Designing an antibody against an actinomycete aminotransferase

A tryptophan on a helix marks this site on the target, an aminotransferase from Actinomycetes (possibly just one domain of it). The binder is an antibody Fv. All structures and outcomes here are computed, not measured, and real binding may differ.

Target: MIEIDSRGSKCPQPIIDLAQGLLRNPAEVEFRLLSDDVATWSDLTAWSRMTGHQVTASTPATFLIRRVRN

Starting binder: VH: QVQLVQSGAEVKKPGSSVKVSCKASGYNFTLSVFNWVRQAPGQGLEWIGQIVNMINRTNYNAKFQGRVTITVDKSTTTAYMELSSLRSEDTAVYFCAGLGLDDEEDDNYYWGQGTTVTVSS VL: DIQMTQSPSSLSASVGDRVTITCKASQDIRRRLAWYQQKPGKAPKFLIYYGNRLDWGVPDRFSGSGSGTDFTLTISSLQPEDFATYFCQQSRSSPLTFGQGTKLEIK

Here is the predicted structure of the unmutated complex.
């Protein structure tokens, strides 16, 4: 599992960081995004819809991402 | 190779609108972010806004909110910035600047050549 | 808004000199800082991203350092083509903001 710490950044930066993380780590399936911007879940939901990857809100400011391969 | 090519110079009257285009090539367009930045004569750089293609989201500098619209056309891989209610202080060179995410170690950060917009009464 | 302050505003130097330009952010931006070079009448050119990573094709005489609020661009041995204006820019938070620029002139 790879952790991506985007706390203190405003959206859309946490989503950009996440997308970069997935591209740079093609063998990894599970990612943890740390982000404390209130818009993060809305952007993650949009990102999940456009990519097909799974996103789950965990604890506050913590999101779990599972790469879905086709 | 990655390249951003902008539309040509424009001369506009106060109160009108301008729409600048930025044609991208060599990008993964769906994983790109396009920023618009302007530079008034003899001045520094000012961020206008961005479009984040991977989530279809725009963000604007509050200074321009209500006068600016940033869009993309995915079929032509072109970004657009339209600025309305033009004033003389909007005279500047307008740049698009792209970030394209890549599976290699380096991301693709490129600037267009600039589009001069002159607003004269 | 995060304000970016560059120092010095202008600098005169000779070919072969070591040059240092600083950029200070008004808030912690971690490493979300880029450096750009701009020559008169041209678009800015991307030099460094994420504080210290050189863009492809940028000569290794350019280096970046710092994190948090204090950042430095260094040119280890100045070349004739390096005389330009240099900008820093933060990407931690909207609006994205630029330093006011540092003009590097030939002595």
């Amino acid at each position: 599992m790879i952790e991506i710490d985007s706390r203190g950044s405003k959206c859309p930066q946490p989503i950009i960081d996440l997308a970069q993380g997935l591209l740079r780590n093609p063998a990894e399936v599970e990612f943890r995004l740390l982000s404390d911007d209130v818009a993060t879940w809305s952007d993650l939901t949009a990102w999940s819809r456009m990519t097909g990857h799974q996103v789950t809100a965990s604890t506050p400011a913590t999101f779990l991402i599972r790469r879905v391969r086709n | 190779q990655v390249q951003l090519v902008q539309s040509g110079a424009e001369v506009k009257k106060p109160g009108s609108s301008v729409k600048v285009s930025c044609k991208a090539s060599g990008y993964n367009f769906t994983l790109s972010v396009f920023n618009w930045v302007r530079q008034a004569p003899g001045q520094g750089l000012e961020w206008i806004g961005q479009i984040v293609n991977m989530i279809n989201r725009t963000n604007y500098n509050a200074k321009f909110q209500g006068r600016v619209t940033i869009t993309v056309d995915k079929s032509t891989t072109t970004a657009y910035m339209e600025l309305s209610s033009l004033r003389s202080e909007d005279t500047a060179v307008y740049f698009c600047a792209g970030l394209g995410l890549d599976d290699e170690e380096d991301d693709n950060y490129y600037w267009g050549q600039g589009t001069t917009v002159t607003v004269s009464s | 808004d995060i304000q970016m302050t560059q120092s010095p505003s202008s600098l005169s130097a000779s070919v072969g000199d070591r040059v240092t330009i600083t950029c200070k952010a008004s808030q912690d931006i971690r490493r979300r800082l880029a450096w750009y070079q701009q020559k008169p009448g041209k678009a800015p050119k991307f030099l460094i991203y994420y504080g210290n990573r050189l863009d492809w094709g940028v000569p290794d005489r350019f280096s970046g350092s710092g994190s948090g609020t204090d950042f430095t661009l260094t040119i280890s041995s100045l070349q004739p083509e390096d005389f330009a204006t240099y900008f820093c820019q933060q990407s931690r938070s909207s609006p994205l903001t630029f330093g006011q620029g540092t003009k590097l002139e030939i002595k």

H: and L: mark the binder's heavy and light chains, numbered sequentially along each; unprefixed residues, such as that tryptophan, W47, are the target's. Each design is built on and compared with the best so far, called the template.

We begin with H:R57→G/H:L101→E/L:R32→L/L:S93→H. The arginines form salt bridges with D43 and D17 respectively, H:L101 lies against A19, Q20 and L23, and L:S93 touches K10. For this variant, we'd expect binding to be far weaker than the starting binder's. No reliable pose emerges. Removing salt bridges while placing a charge against a largely nonpolar surface is plausibly costly, though no single substitution can be blamed.

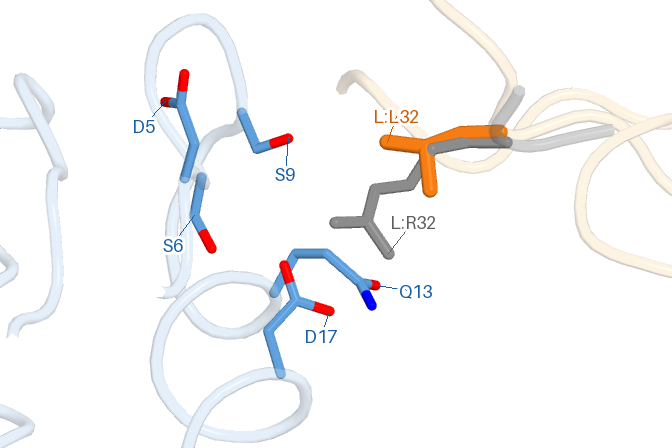
L:R32→L overlaid on the starting pose near Q13 and D17, with the old side chain gray, the new one orange and target residues blue. Throughout, dashed lines are the polar contacts of just the one model drawn; the text goes by what most predictions agree on, which may be fewer bonds.

In H:M54→F/L:S94→Y, the methionine rests on I15 and A19, while the serine has no lasting contact. Predicted affinity following these substitutions turns out higher. The pose shifts: H:F54 sits among I15, D43, A46, W47 and M50, H:L31 moves from L23 to M50 and T51, and L:Y94 grazes C11 and P12. The ring may suit this mostly hydrophobic patch, although either substitution could drive the shift. This becomes the template.

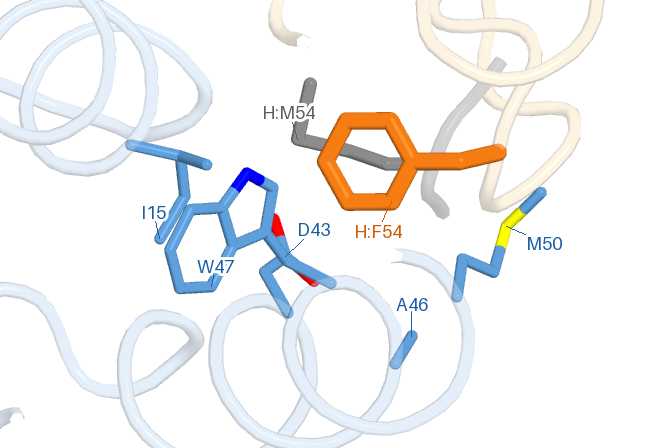
H:M54→F among I15, D43, A46, W47 and M50, with the old binder overlaid on the new pose.

Next comes H:V33→Y/L:R32→K. The valine touches P12; the arginine hydrogen-bonds to S9, lies against Q13 and pairs with D17. With these installed, the binder is predicted to be far inferior. Lysine keeps S9 and D17 but loses Q13, and tyrosine meets I16 instead of P12. Charge pairing survives, so shape may be the problem.

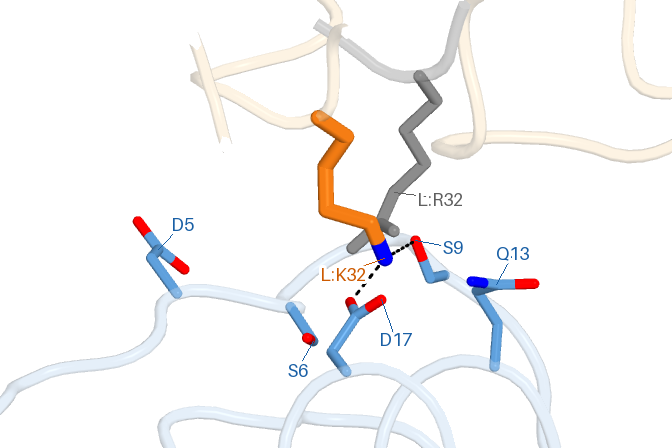
L:R32→K near S9, Q13 and D17.

H:L101→F/H:D103→Q changes the third heavy-chain loop. H:L101 touches I16 and A19, its backbone hydrogen-bonding to W47; H:D103 contacts L22 and H53 and pairs with R67. We'd expect much weaker binding than the template's. The pose moves, phenylalanine lies on A19 and L23 without the W47 bond, and glutamine finds no stable partner. The larger ring may unseat the loop.

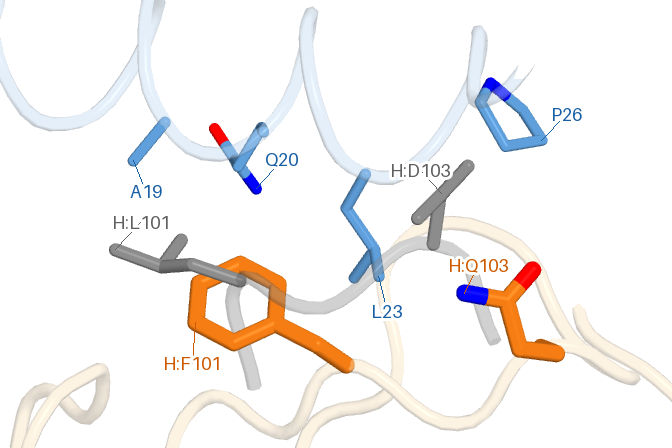
H:L101→F/H:D103→Q near A19, Q20 and L23, with the old binder overlaid on the new pose.

H:D103→P/L:R32→Y replaces the aspartate at L22, H53 and R67 and the arginine at S9, Q13 and D17. Modelled affinity comes out higher. Proline nestles against L22 and W47, while tyrosine covers Q13 and D17 and hydrogen-bonds to D17. Close packing apparently outweighs the lost salt bridges, and proline may also stiffen the loop. Both substitutions enter the template.

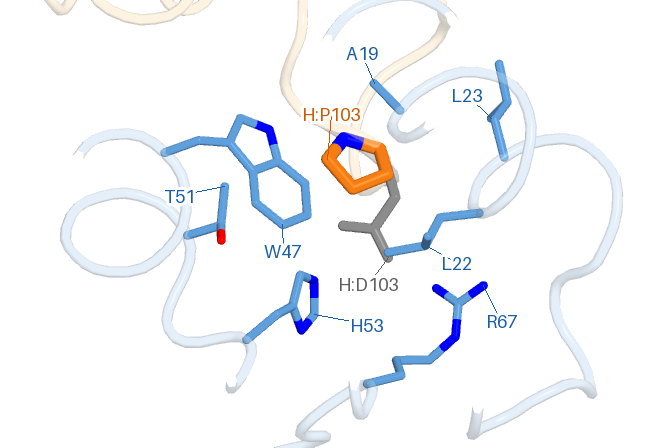
H:D103→P near L22, W47, H53 and R67.

H:R57→Q/L:Y32→R alters the partners of D43 and D17, respectively. With this pair installed, we predict a far inferior binder. Glutamine leaves D43 and only brushes C11, while L:R32 recovers its earlier contacts. Losing either the D43 salt bridge or the tyrosine's packing could be responsible.

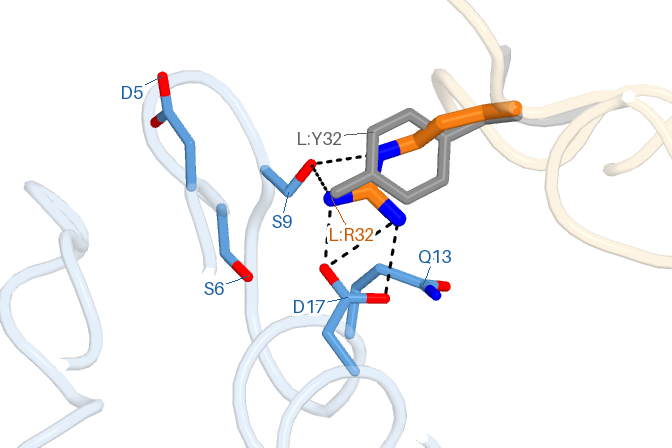
L:Y32→R near S9, Q13 and D17.

In H:V52→L/L:L96→W, the valine sits on P12 and the leucine has no lasting target contact. For this variant, we'd expect much weaker binding. H:L52 still meets P12 and the tryptophan grazes Q13, but H:F54 loses A46 and W47. Added bulk may disturb the fit.

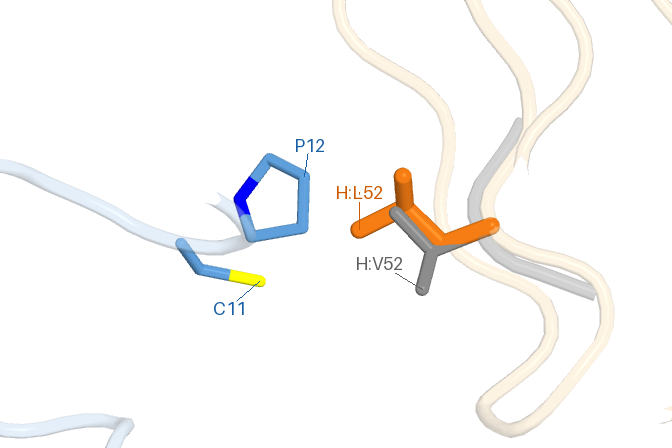
H:V52→L beside C11 and P12.

H:F54→M/H:E104→G replaces the ring in the W47 patch and a glutamate paired with R67. Computed affinity is essentially unchanged, and the template stays. Methionine reaches the same residues as phenylalanine; glycine makes no stable contact. This suggests that the patch does not require an aromatic ring and that the R67 salt bridge is dispensable.

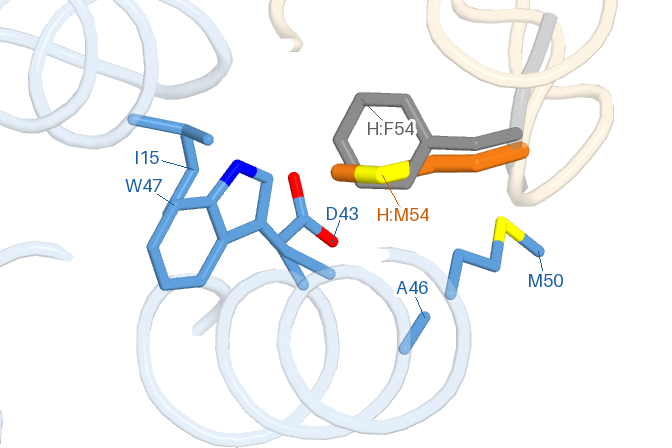
H:F54→M among I15, D43, A46, W47 and M50.

Now take H:L31→P/H:F54→D/L:R30→Y/L:S91→R. H:L31 touches M50, H:F54 fills the W47 patch, L:R30 hydrogen-bonds to the backbone of D5 and R7, and L:S91 grazes Q13. With these installed, the binder is predicted to be far inferior. It has no dependable pose. An aspartate among hydrophobic residues and beside the negative D43 is one likely culprit.

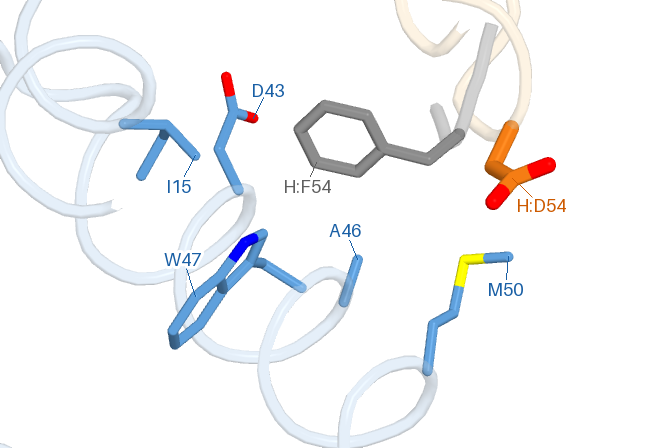
H:F54→D overlaid on the template's pose near D43, W47 and M50.

In H:I55→L/L:Y32→L, the isoleucine lies against D43 and the tyrosine against Q13 and D17. We'd expect binding far weaker than the template's. H:L55 keeps D43, but L:L32 only skims D5, S6, S9 and D17. Leucine offers neither a flat ring nor a hydroxyl, probably making it a poor match for this polar surface.

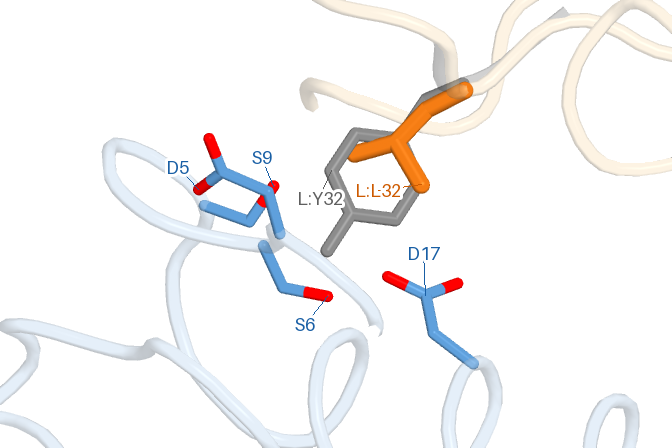
L:Y32→L near D5, S6, S9 and D17, with the old binder overlaid on the new pose.

H:V52→F/H:R57→K/H:D107→Y/L:S91→T changes residues that meet P12, D43, L23 and, faintly, Q13, in that order. Predicted affinity turns out much lower. Phenylalanine stays on P12, tyrosine and threonine barely reach the target, and lysine just brushes C11. H:F54 and H:I55 also lose D43. Crowding at P12, or lysine's shorter reach, may pull this loop away from D43.

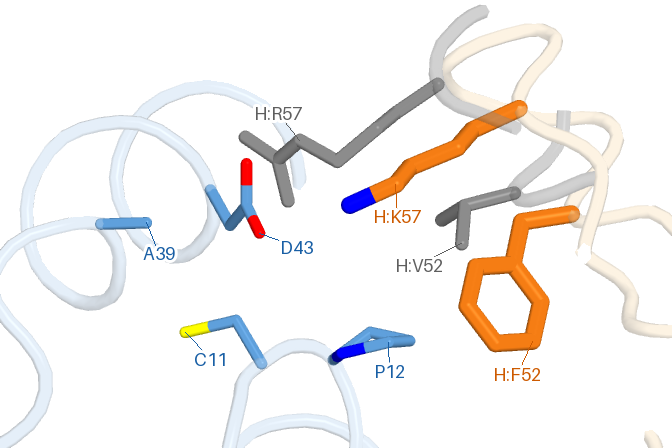
H:V52→F/H:R57→K near C11, P12 and D43.

H:V52→L/H:F54→Y/H:E104→D/L:Y32→N alters the contacts with P12, the W47 patch, R67 and Q13/D17, respectively. With these installed, we predict a far inferior binder. H:L52 remains on P12. H:Y54 hydrogen-bonds to D43 but leaves I15, A46 and W47, and the shorter H:D104 and L:N32 make only glancing contacts. The new hydrogen bond seems not to repay the lost packing.

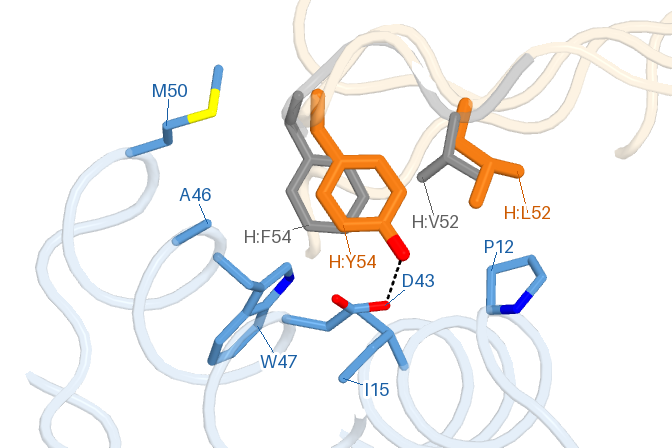
H:F54→Y/H:V52→L near P12, D43, W47 and M50.

In L:R53→F/L:Y94→N, the arginine lies against the like-charged R24 and the tyrosine against K10. We'd expect binding on par with the template's, so the template stays. Phenylalanine packs against R24, asparagine makes no lasting contact, and H:R57 trades its D43 salt bridge for C11. Relief of repulsion may offset the losses, or these contacts may matter little.

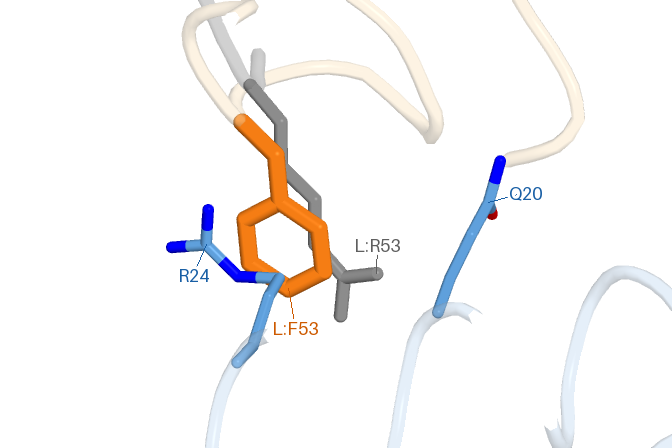
L:R53→F beside Q20 and R24.

H:F54→L/H:D107→G/L:R53→Y/L:Y94→N replaces residues touching the W47 patch, L23, R24 and K10, respectively. Modelled affinity is about unchanged, and again the template stays. Leucine keeps A46, W47 and M50, while H:L101 picks up I15. Tyrosine lies on R24, glycine grazes L23 and asparagine has no stable partner. A smaller hydrophobic side chain appears adequate at H:54.

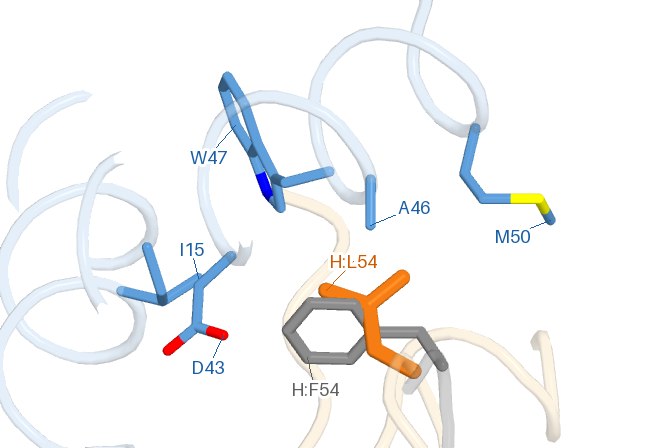
H:F54→L near A46, W47 and M50.

In H:L101→I/L:S91→Q, the leucine touches I16 and bonds to W47 through its backbone, while the serine grazes Q13. With this pair installed, the binder is predicted to be far inferior. No trustworthy pose forms, so contacts cannot explain the result. Isoleucine branches nearer the backbone and could distort the loop, or glutamine may not fit.

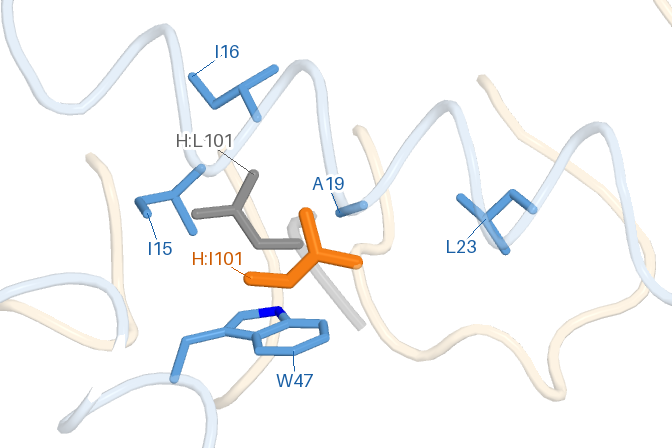
H:L101→I overlaid on the template's pose near I16, A19 and W47.

H:L31→P/H:L99→P replaces leucines resting on M50 and I16, respectively. For this variant, we'd expect much weaker binding. The complex has no reliable pose. Proline restricts the backbone and removes its amide hydrogen, which may deform these loops as well as shortening their reach.

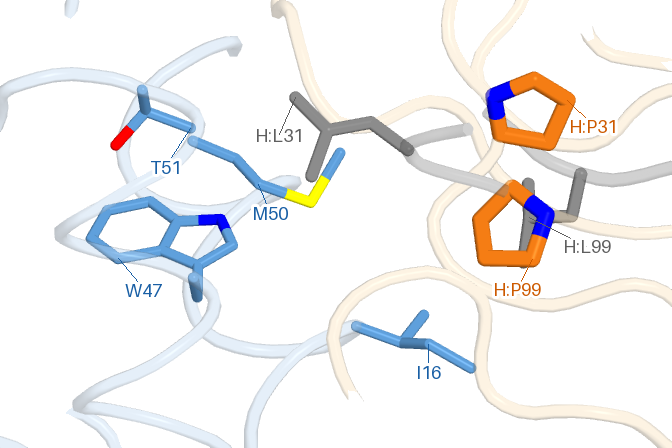
H:L31→P/H:L99→P overlaid on the template's pose near I16, M50 and T51.

In H:F54→W/H:P103→N/H:E104→H/L:R30→H, the old residues meet the W47 patch, L22 and W47, R67, and the D5 and R7 backbone, respectively. Computed affinity turns out much lower. Tryptophan hydrogen-bonds to the backbone of D43 but loses M50, asparagine trades W47 for L23, and neither histidine holds a contact. Several small losses probably add up.

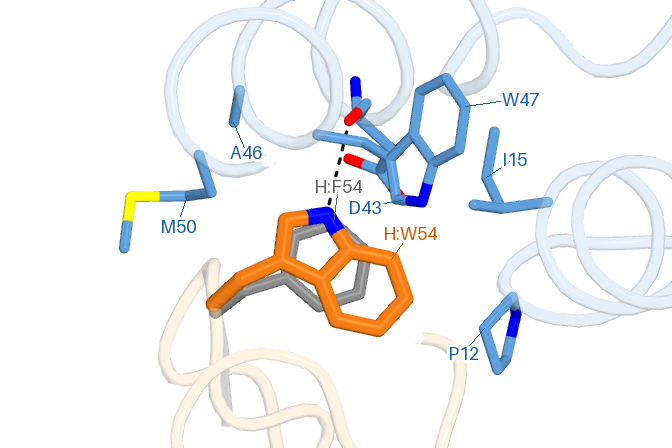
H:F54→W near I15, D43, A46 and W47.

In H:I55→V/H:D107→S/L:R31→K/L:R53→Y, H:I55 touches D43, H:D107 touches L23, L:R31 has no lasting contact and L:R53 lies against R24. With these installed, we predict a superior binder. Valine keeps D43, tyrosine packs against R24, and serine and lysine stay clear of the target. H:L101 gains A19, although H:F54 loses A46 and W47. Removing repulsion at R24 may help, but earlier designs with a ring at L:53 were neutral, so the contacts do not fully explain the gain. This becomes the template.

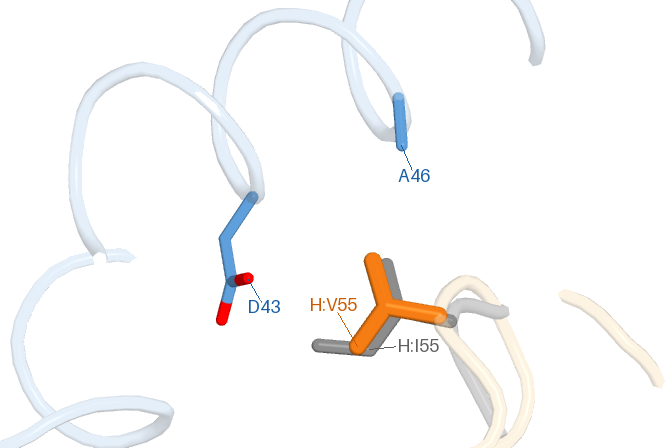
H:I55→V near D43 and A46.

That design is the best overall, predicted to bind far better than the start, with a confidently modelled interface. It carries H:M54→F/H:I55→V/H:D103→P/H:D107→S and L:R31→K/L:R32→Y/L:R53→Y/L:S94→Y.

Final binder: VH: QVQLVQSGAEVKKPGSSVKVSCKASGYNFTLSVFNWVRQAPGQGLEWIGQIVNFVNRTNYNAKFQGRVTITVDKSTTTAYMELSSLRSEDTAVYFCAGLGLDPEEDSNYYWGQGTTVTVSS VL: DIQMTQSPSSLSASVGDRVTITCKASQDIRKYLAWYQQKPGKAPKFLIYYGNYLDWGVPDRFSGSGSGTDFTLTISSLQPEDFATYFCQQSRSYPLTFGQGTKLEIK

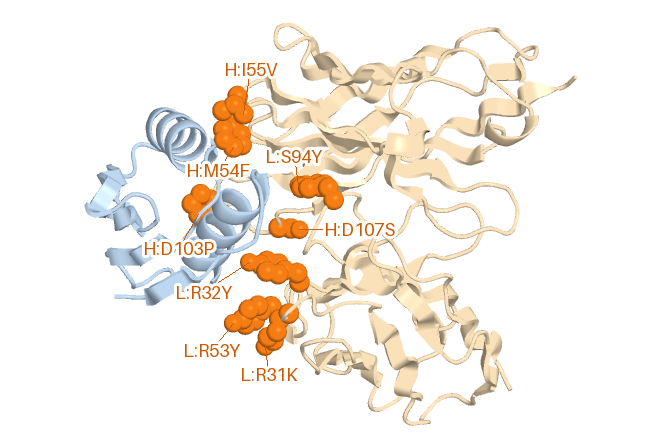
The final complex, with the target pale blue, the binder pale orange and side chains changed from the start as orange spheres.

Since every design changes several residues, the lessons for individual positions are inferences. The predictions favor well-fitted hydrophobic side chains on the target's helices: phenylalanine, methionine or leucine at H:54 near M50, leucines at H:31, H:99 and H:101 against M50, I16 and A19, proline at H:103 against L22 and W47, and small valines at H:33 and H:52 over P12.

On the polar surfaces they favor tyrosine at L:32 for Q13 and D17, arginine at H:57 near D43, and arginine at L:30 for the D5 and R7 backbone, with L:R92 holding the same loop. An uncharged ring at L:53 sits comfortably against R24, while the R67 salt bridge looks optional. The predictions argue against extra bulk at P12, charged or larger side chains at H:54, replacing H:L101, H:R57 or L:Y32, and proline at H:31 or H:99.